# A helical minibinder for a GIY-YIG nuclease family protein

The target was a GIY-YIG nuclease family protein from a Nitrospinota bacterium. Its binding site combined nonpolar strand residues, proline-rich loops and several charged side chains.

Target sequence: MERSGGLYVVVLSLPRPALIKVGALGKIPFGAGTYMYVGSAIAGLEQRIARHKARQGKKLRWHIDYLRQRAKWMDALTFSPDGGECALARRVVEAVEGEWAYPRFGASDCRCRGHLAHAPGSASRAISALRSLGGRELAKGGGPAPMRVE

Starting binder, 94 residues: NGLTPEEEEENREMVEYFFEKLAEIRKKLESDPDLSRRELEEIEEYLRFLMRQIRELRRYRREARGGPNEEEEALDEELIREVRRLIRMVRRRQ

Predicted structure:
Amino acid sequence: MERSGGLYVVVLSLPRPALIKVGALGKIPFGAGTYMYVGSAIAGLEQRIARHKARQGKKLRWHIDYLRQRAKWMDALTFSPDGGECALARRVVEAVEGEWAYPRFGASDCRCRGHLAHAPGSASRAISALRSLGGRELAKGGGPAPMRVE
Amino acid sequence: NGLTPEEEEENREMVEYFFEKLAEIRKKLESDPDLSRRELEEIEEYLRFLMRQIRELRRYRREARGGPNEEEEALDEELIREVRRLIRMVRRRQ
Repeated sequence: MERSGGLYVVVLSLPRPALIKVGALGKIPFGAGTYMYVGSAIAGLEQRIARHKARQGKKLRWHIDYLRQRAKWMDALTFSPDGGECALARRVVEAVEGEWAYPRFGASDCRCRGHLAHAPGSASRAISALRSLGGRELAKGGGPAPMRVE
Repeated sequence: NGLTPEEEEENREMVEYFFEKLAEIRKKLESDPDLSRRELEEIEEYLRFLMRQIRELRRYRREARGGPNEEEEALDEELIREVRRLIRMVRRRQ
């Protein structure tokens, strides 16, 4: 199986407000609603997304790992790599008429506003907006197997 | 309809978090005359972030309870008033 890279957006749902400790960022207040995390992988896009989906059996390394412990997984969409993570993140915030969830979230290697968008509405509305932006469904053959993550 | 005891506790912790952060910011503004323009801009950005979170929690609780709760509204108004006051303090130093 040939591994490929690209950009992706992970869609999570938080059913109620939560105060979550996110590594070195400390406690962050999150409102209820839909969260869209923008990331990239040089190779192994499907494996990267499967790792984000898993709650158990992983070392918490990225800011999104902490949010995933509390938020429900809704979807993941892939995008053309054109423009990079930061440009995609800006387009996502605009498309969902949302806000940046926390300054610089997921942006340790860049100087942009961040890589986590928040919209108070439903995940299905957010996913529709992402598809209109050019998001494509991840191929189903490579889906994660949470019970096998150690 | 309404909130579980665990949810109520978590909401109280979030309100306490807001008060603690605003108190920290007030103390920093009152005790450090040498804050740079960039530092003041970062404080204002964070205050606007906190304002959004305070309003989101208020909206969530009103929806969950089917309307306003007098005690929660008083605390929310106090938080909002403090954020506005601190934003004014930041702007006066620029």

Initially, binder helix 1 laid Met14, Tyr17 and Phe18 across the target surface around Leu19 and Pro29. Helix 2 also met Pro29 and reached the target's Tyr102 and Arg113. Every structure and binding effect described here was predicted by computation rather than measured. Each trial added substitutions to the baseline, the best design up to that point.

## The surface around target Pro29

Trial 1 introduced Y17F/E56N, and predicted affinity seemed higher than that of the starting design. On helix 1, Phe17 kept the tyrosine's contacts with target Leu19, Lys27 and Pro29 but, lacking a hydroxyl, gave up a hydrogen bond to the Lys27 backbone. On helix 2, Glu56 had lacked a steady partner, whereas Asn56 rested against target Gly31 and hydrogen-bonded to the Ala32 backbone. A short, neutral amide suits exposed backbone and may explain the gain, although neither substitution was tested alone. Both entered the baseline.

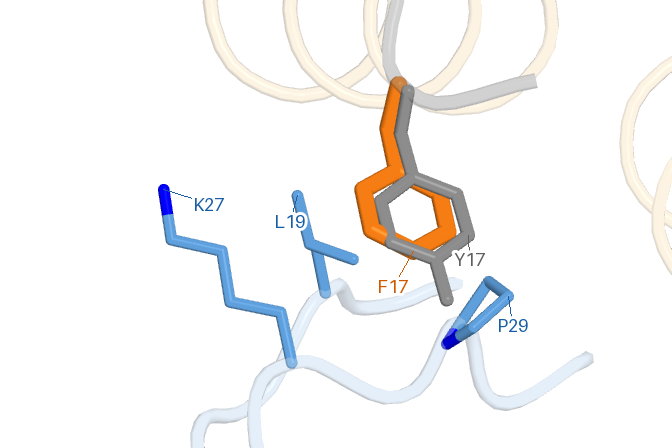
Y17F beside target Leu19, Lys27 and Pro29, with the old side chain gray, the new one orange and target residues blue. Each close-up shows one of several predicted models, with close polar atoms joined by dashes; some don't hold up in repeat predictions, and the text doesn't count them.

Trial 2 supposed that the binder acquired F17Y/F49S, and the complex was predicted to be far less stable. Tyr17 recovered its hydrogen bond. On helix 2, however, Phe49 had covered target Pro29, Ala101 and Tyr102, whereas the small, polar serine met only Pro103. Binder Met14 also left target Leu19, and Asn56 no longer rested on Gly31. Lost nonpolar packing was a plausible cause, and the baseline was kept.

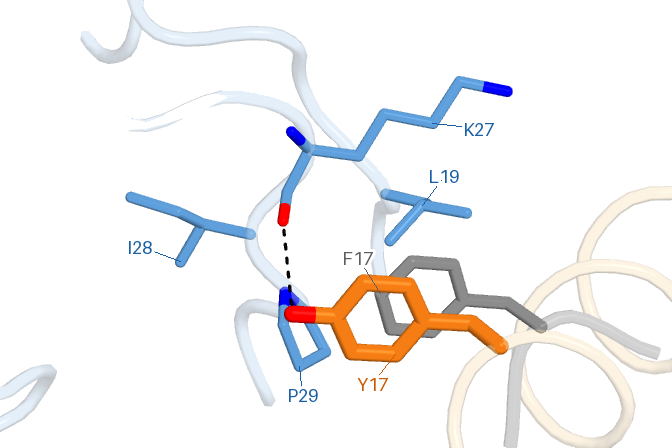
F17Y beside target Leu19, Lys27, Ile28 and Pro29.

Trial 3 examined binding of the F49M/Q53N variant, and the computed result was a gain over the baseline. Met49 retained target Pro29 and Tyr102 while releasing Ala101. One helical turn away, Asn53 touched Pro29 and hydrogen-bonded to the target's Gly31 backbone, just as glutamine had. A flexible hydrophobic chain and a shorter amide may have fitted more comfortably, but the contacts alone did not explain the gain. Both substitutions were carried forward.

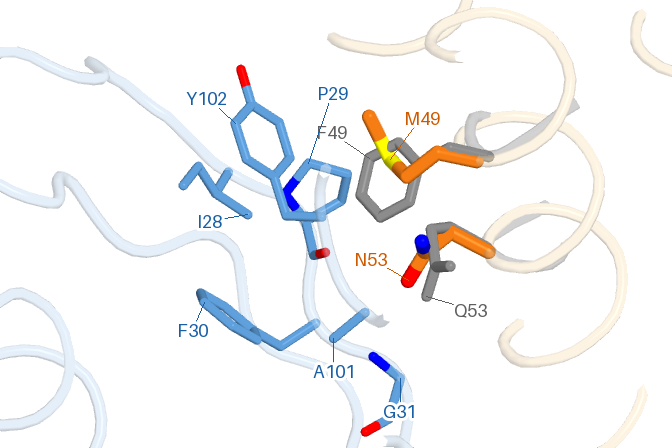
F49M/Q53N beside target Pro29, Gly31, Ala101 and Tyr102.

In trial 4, the E7Q/F17V variant's predicted affinity appeared about equal to the baseline's. Gln7, early in helix 1, stayed against target Arg16 but lost the salt bridge, and the smaller Val17 no longer reached target Lys27. Binder Met49 and Asn53 also withdrew from Pro29. New contacts may have compensated, including a hydrogen bond from binder Glu10 to the target's Leu19 backbone. Neither substitution was retained.

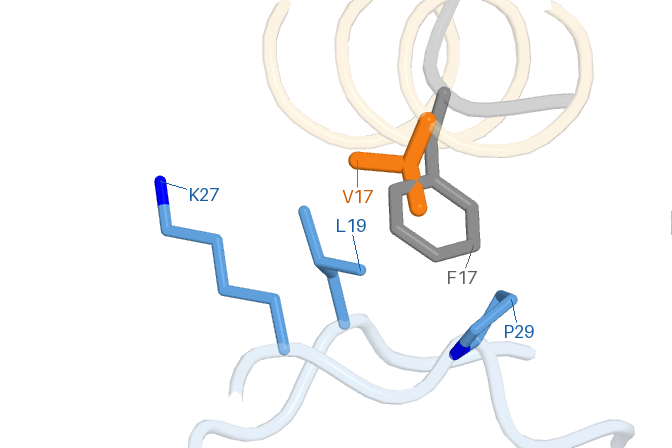
F17V beside target Leu19, Lys27 and Pro29.

With F18L/Y60V in trial 5, the complex was expected to be about as stable as before. Leu18 lost the phenylalanine's contact with target Pro29. On helix 2, Val60 kept target Pro17 but fell short of Arg16, which tyrosine had reached. These rings therefore seemed to contribute little that was essential. The baseline was unchanged.

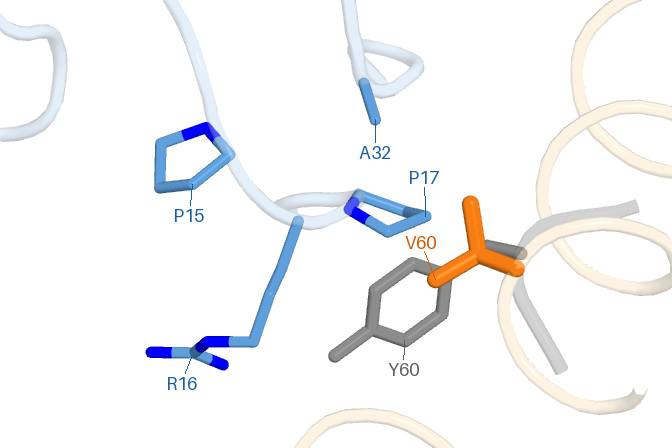
Y60V beside target Pro15, Arg16, Pro17 and Ala32.

## The target's Arg16, Arg70 and Gly31 loop

Trial 6 assessed E10H/N56W, and the result was a loss in predicted binding. Glu10, on helix 1, had formed salt bridges with target Arg16 and Arg70; histidine, which is mostly uncharged, found no lasting partner. Trp56 reached target His118 and Pro120 but abandoned the asparagine's hold on Gly31 and Ala32. The new packing apparently did not repay the lost polar interactions, and the pair was discarded.

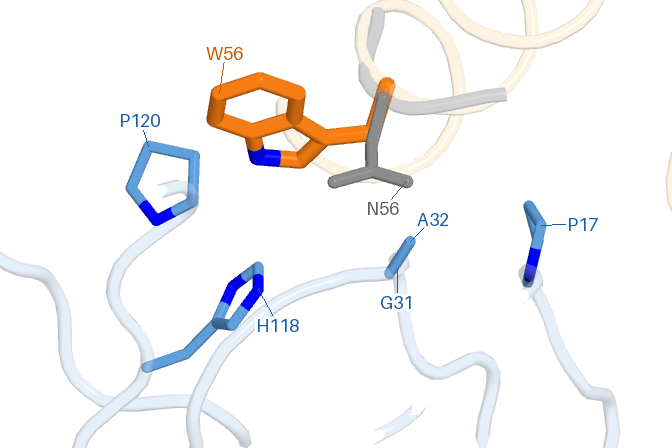
N56W beside target Gly31, Ala32, His118 and Pro120.

Trial 7 tested E10W/N56Y, whose modelled affinity seemed far below the baseline's. Trp10 lay against target Arg16 and Pro17 without replacing the salt bridges, and binder Met14 lost Pro17. Tyr56 kept target Gly31 but hydrogen-bonded to His118 instead of the Ala32 backbone. Aromatic surface again looked like a poor exchange for charge pairing, though the cost could not be divided between the positions. Neither change was kept.

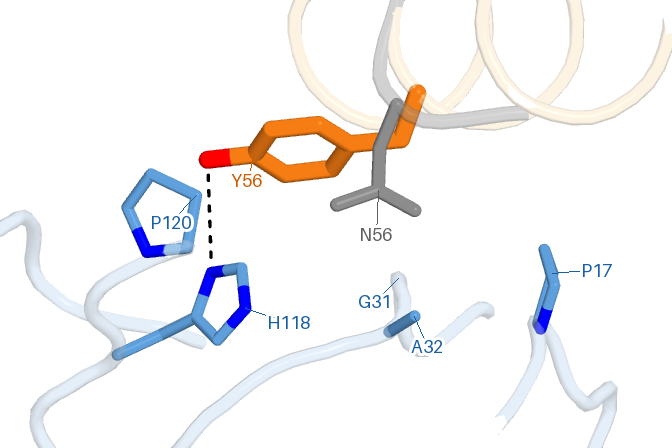
N56Y beside target Gly31, Ala32, His118 and Pro120.

## Helix 1 and the target's strands

When the binder took on N11W/F18L in trial 8, the modelled complex was less stable. Neither asparagine nor tryptophan at position 11 engaged the target steadily, and Leu18 again lost target Pro29. Since F18L had been tolerated alongside Y60V, suspicion fell on the tryptophan, but the contacts offered no mechanism. The baseline stood.

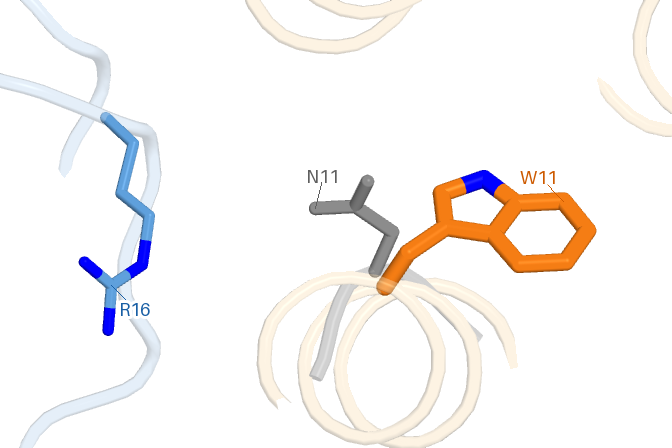
N11W shown with target Arg16.

Trial 9 examined M14F/F17L and returned a large loss in computed binding. Phe14 touched the same target residues as methionine: Pro17, Ala18, Leu19 and Pro29. Leu17 kept Pro29 but lost Leu19 and Lys27, while binder Met49 slipped off Pro29. Because valine had been tolerated at position 17, removing that ring seemed an incomplete explanation; a rigid ring at 14 may also have altered how the helix sat. The pair was rejected.

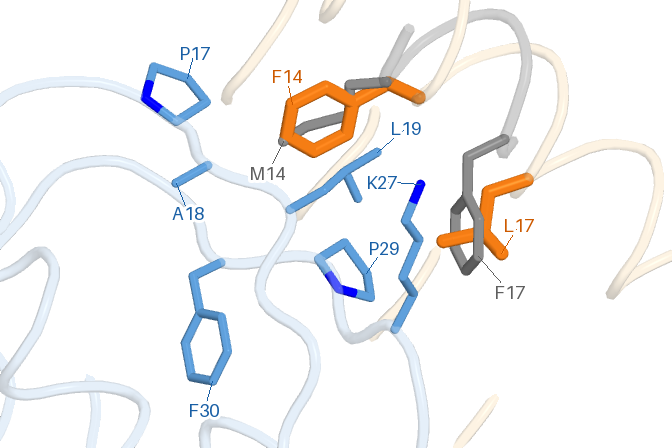
M14F/F17L beside target Pro17, Ala18, Leu19, Lys27 and Pro29.

For E10A/F17R in trial 10, predicted affinity appeared far lower than the baseline's. The binder could not be placed reliably, so its new contacts were unknown. Chemically, alanine removed the charge that had paired with target Arg16 and Arg70, while arginine put a positive charge where Phe17 had met Leu19, Pro29 and the positive Lys27. Either could have been costly, and neither was adopted.

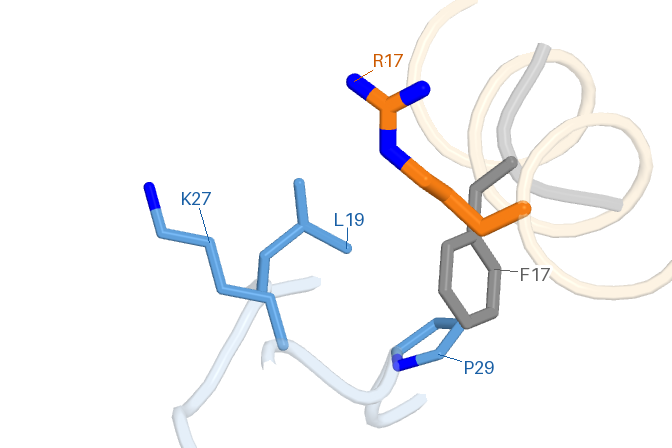
F17R shown with target Leu19, Lys27 and Pro29.

Given E10Y/M49A in trial 11, the complex was expected to be much less stable. Again no trustworthy arrangement emerged. Tyrosine lacked the charge for Glu10's salt bridges, and alanine was probably too short to span target Pro29 and Tyr102 as Met49 had. Both helices may thus have lost support at once. The baseline was retained.

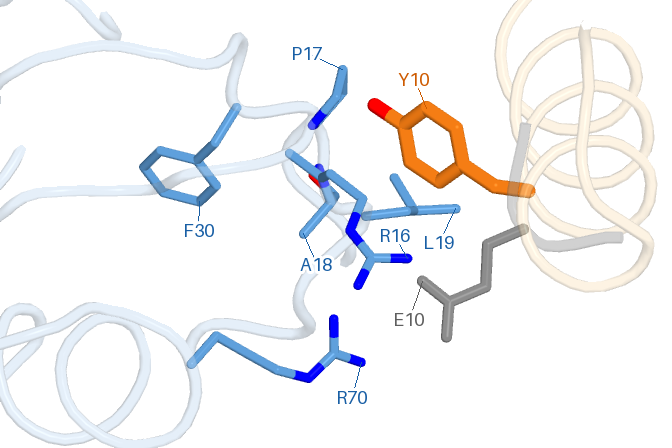
E10Y shown with target Arg16, Pro17, Leu19 and Arg70.

Binding of the F17L/F18W variant was computed in trial 12, and the result was a loss. Leu17 again gave up target Leu19 and Lys27, while the larger Trp18 touched only Pro29, as phenylalanine had. Binder Met49 and Asn53 both lost Pro29, suggesting disturbed packing where the helices converged. New contacts from binder Glu10 to target Ala18 and Leu19 apparently did not compensate, and the pair was dropped.

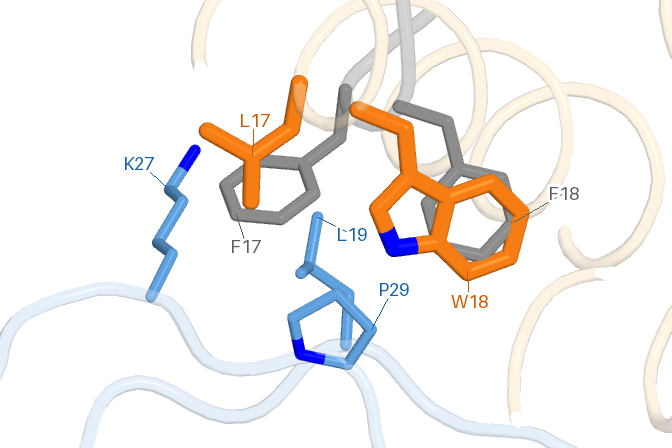
F17L/F18W beside target Leu19, Lys27 and Pro29.

## The charged margins

Trial 13 introduced N11A/R52G, and predicted affinity seemed essentially unchanged. Position 11 still had no steady target partner. On helix 2, Gly52 surrendered the arginine's contact with target Glu99 and its hydrogen bond to the Trp100 backbone. Those interactions were perhaps minor, or were offset as binder Met49 reached target Pro103 and Asn53 hydrogen-bonded to the Pro29 backbone. The substitutions were not carried forward.

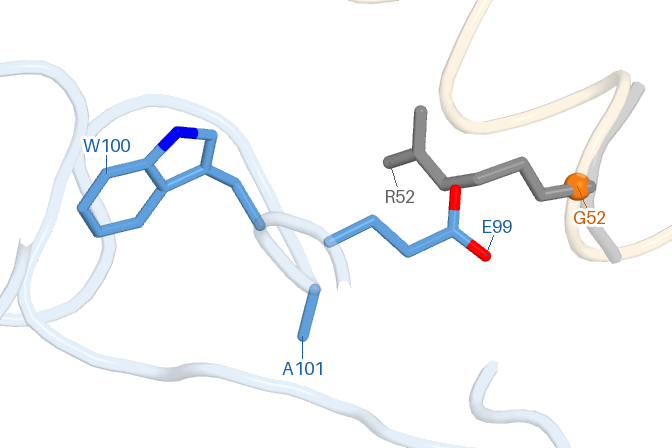
R52G beside target Glu99, Trp100 and Ala101.

Once the binder acquired E10W/E13R in trial 14, the complex was predicted to be far less stable. Position 13, on helix 1, merely grazed target Leu19 with either side chain. Trp10 again traded salt bridges for contact with target Arg16 and Pro17, while binder Glu7 and Met14, respectively, lost their packing on those residues. This resemblance to trial 7 implicated position 10, although the charge reversal at 13 could have contributed. The baseline remained.

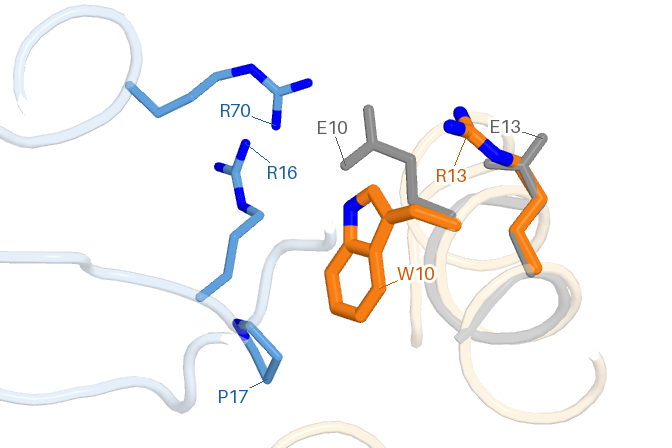
E10W/E13R beside target Arg16, Pro17 and Arg70.

Trial 15 assessed E10F/F18Y, and the result was a large loss in predicted binding. Phe10 settled against target Pro17, Ala18 and Leu19 instead of pairing with the arginines, and binder Glu7 lost its own salt bridge to Arg16. Tyr18 only brushed target Pro29, on which phenylalanine had rested. Lost charge pairing was again the likeliest cause, and neither substitution was kept.

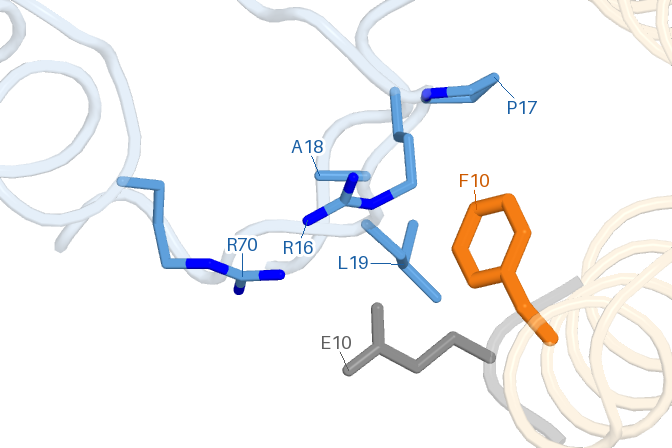
E10F beside target Arg16, Pro17, Ala18, Leu19 and Arg70.

## The interface as a whole

The best design came from trial 3 and carried Y17F/F49M/Q53N/E56N. It was predicted to bind far better than the starting design, with a confidently modelled interface.

Final sequence: NGLTPEEEEENREMVEFFFEKLAEIRKKLESDPDLSRRELEEIEEYLRMLMRNIRNLRRYRREARGGPNEEEEALDEELIREVRRLIRMVRRRQ

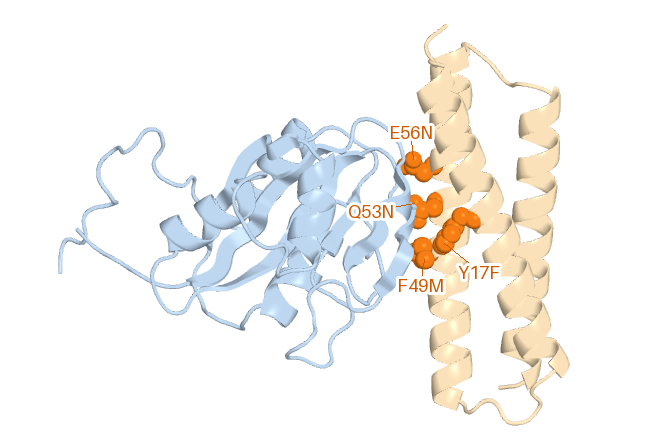
The final complex, with the target pale blue, the binder pale orange and side chains differing from the start as orange spheres.

The predictions favored a nonpolar center on the binder: Met14 over the target's Pro17, Ala18, Leu19 and Pro29, Phe17 across Leu19, Lys27 and Pro29, and Met49 between Pro29 and Tyr102. Beside it, they favored short amides at binder positions 53 and 56, hydrogen-bonded to the target backbone at Gly31 and Ala32. Acidic residues completed the interface, with binder Glu45 meeting target Arg113 and, above all, Glu10 meeting Arg16 and Arg70. Every variant that replaced Glu10 was predicted to bind less well.

Binder positions 7, 18, 52 and 60 tolerated some neutral or smaller replacements, as position 17 did valine. The predictions disfavored variants with very small residues at 49, aromatic rings at 11, 14 or 56, or leucine or arginine at 17. Because substitutions came in pairs, these preferences remained inferences, but together they favored matched charges and well-fitted side chains over added bulk.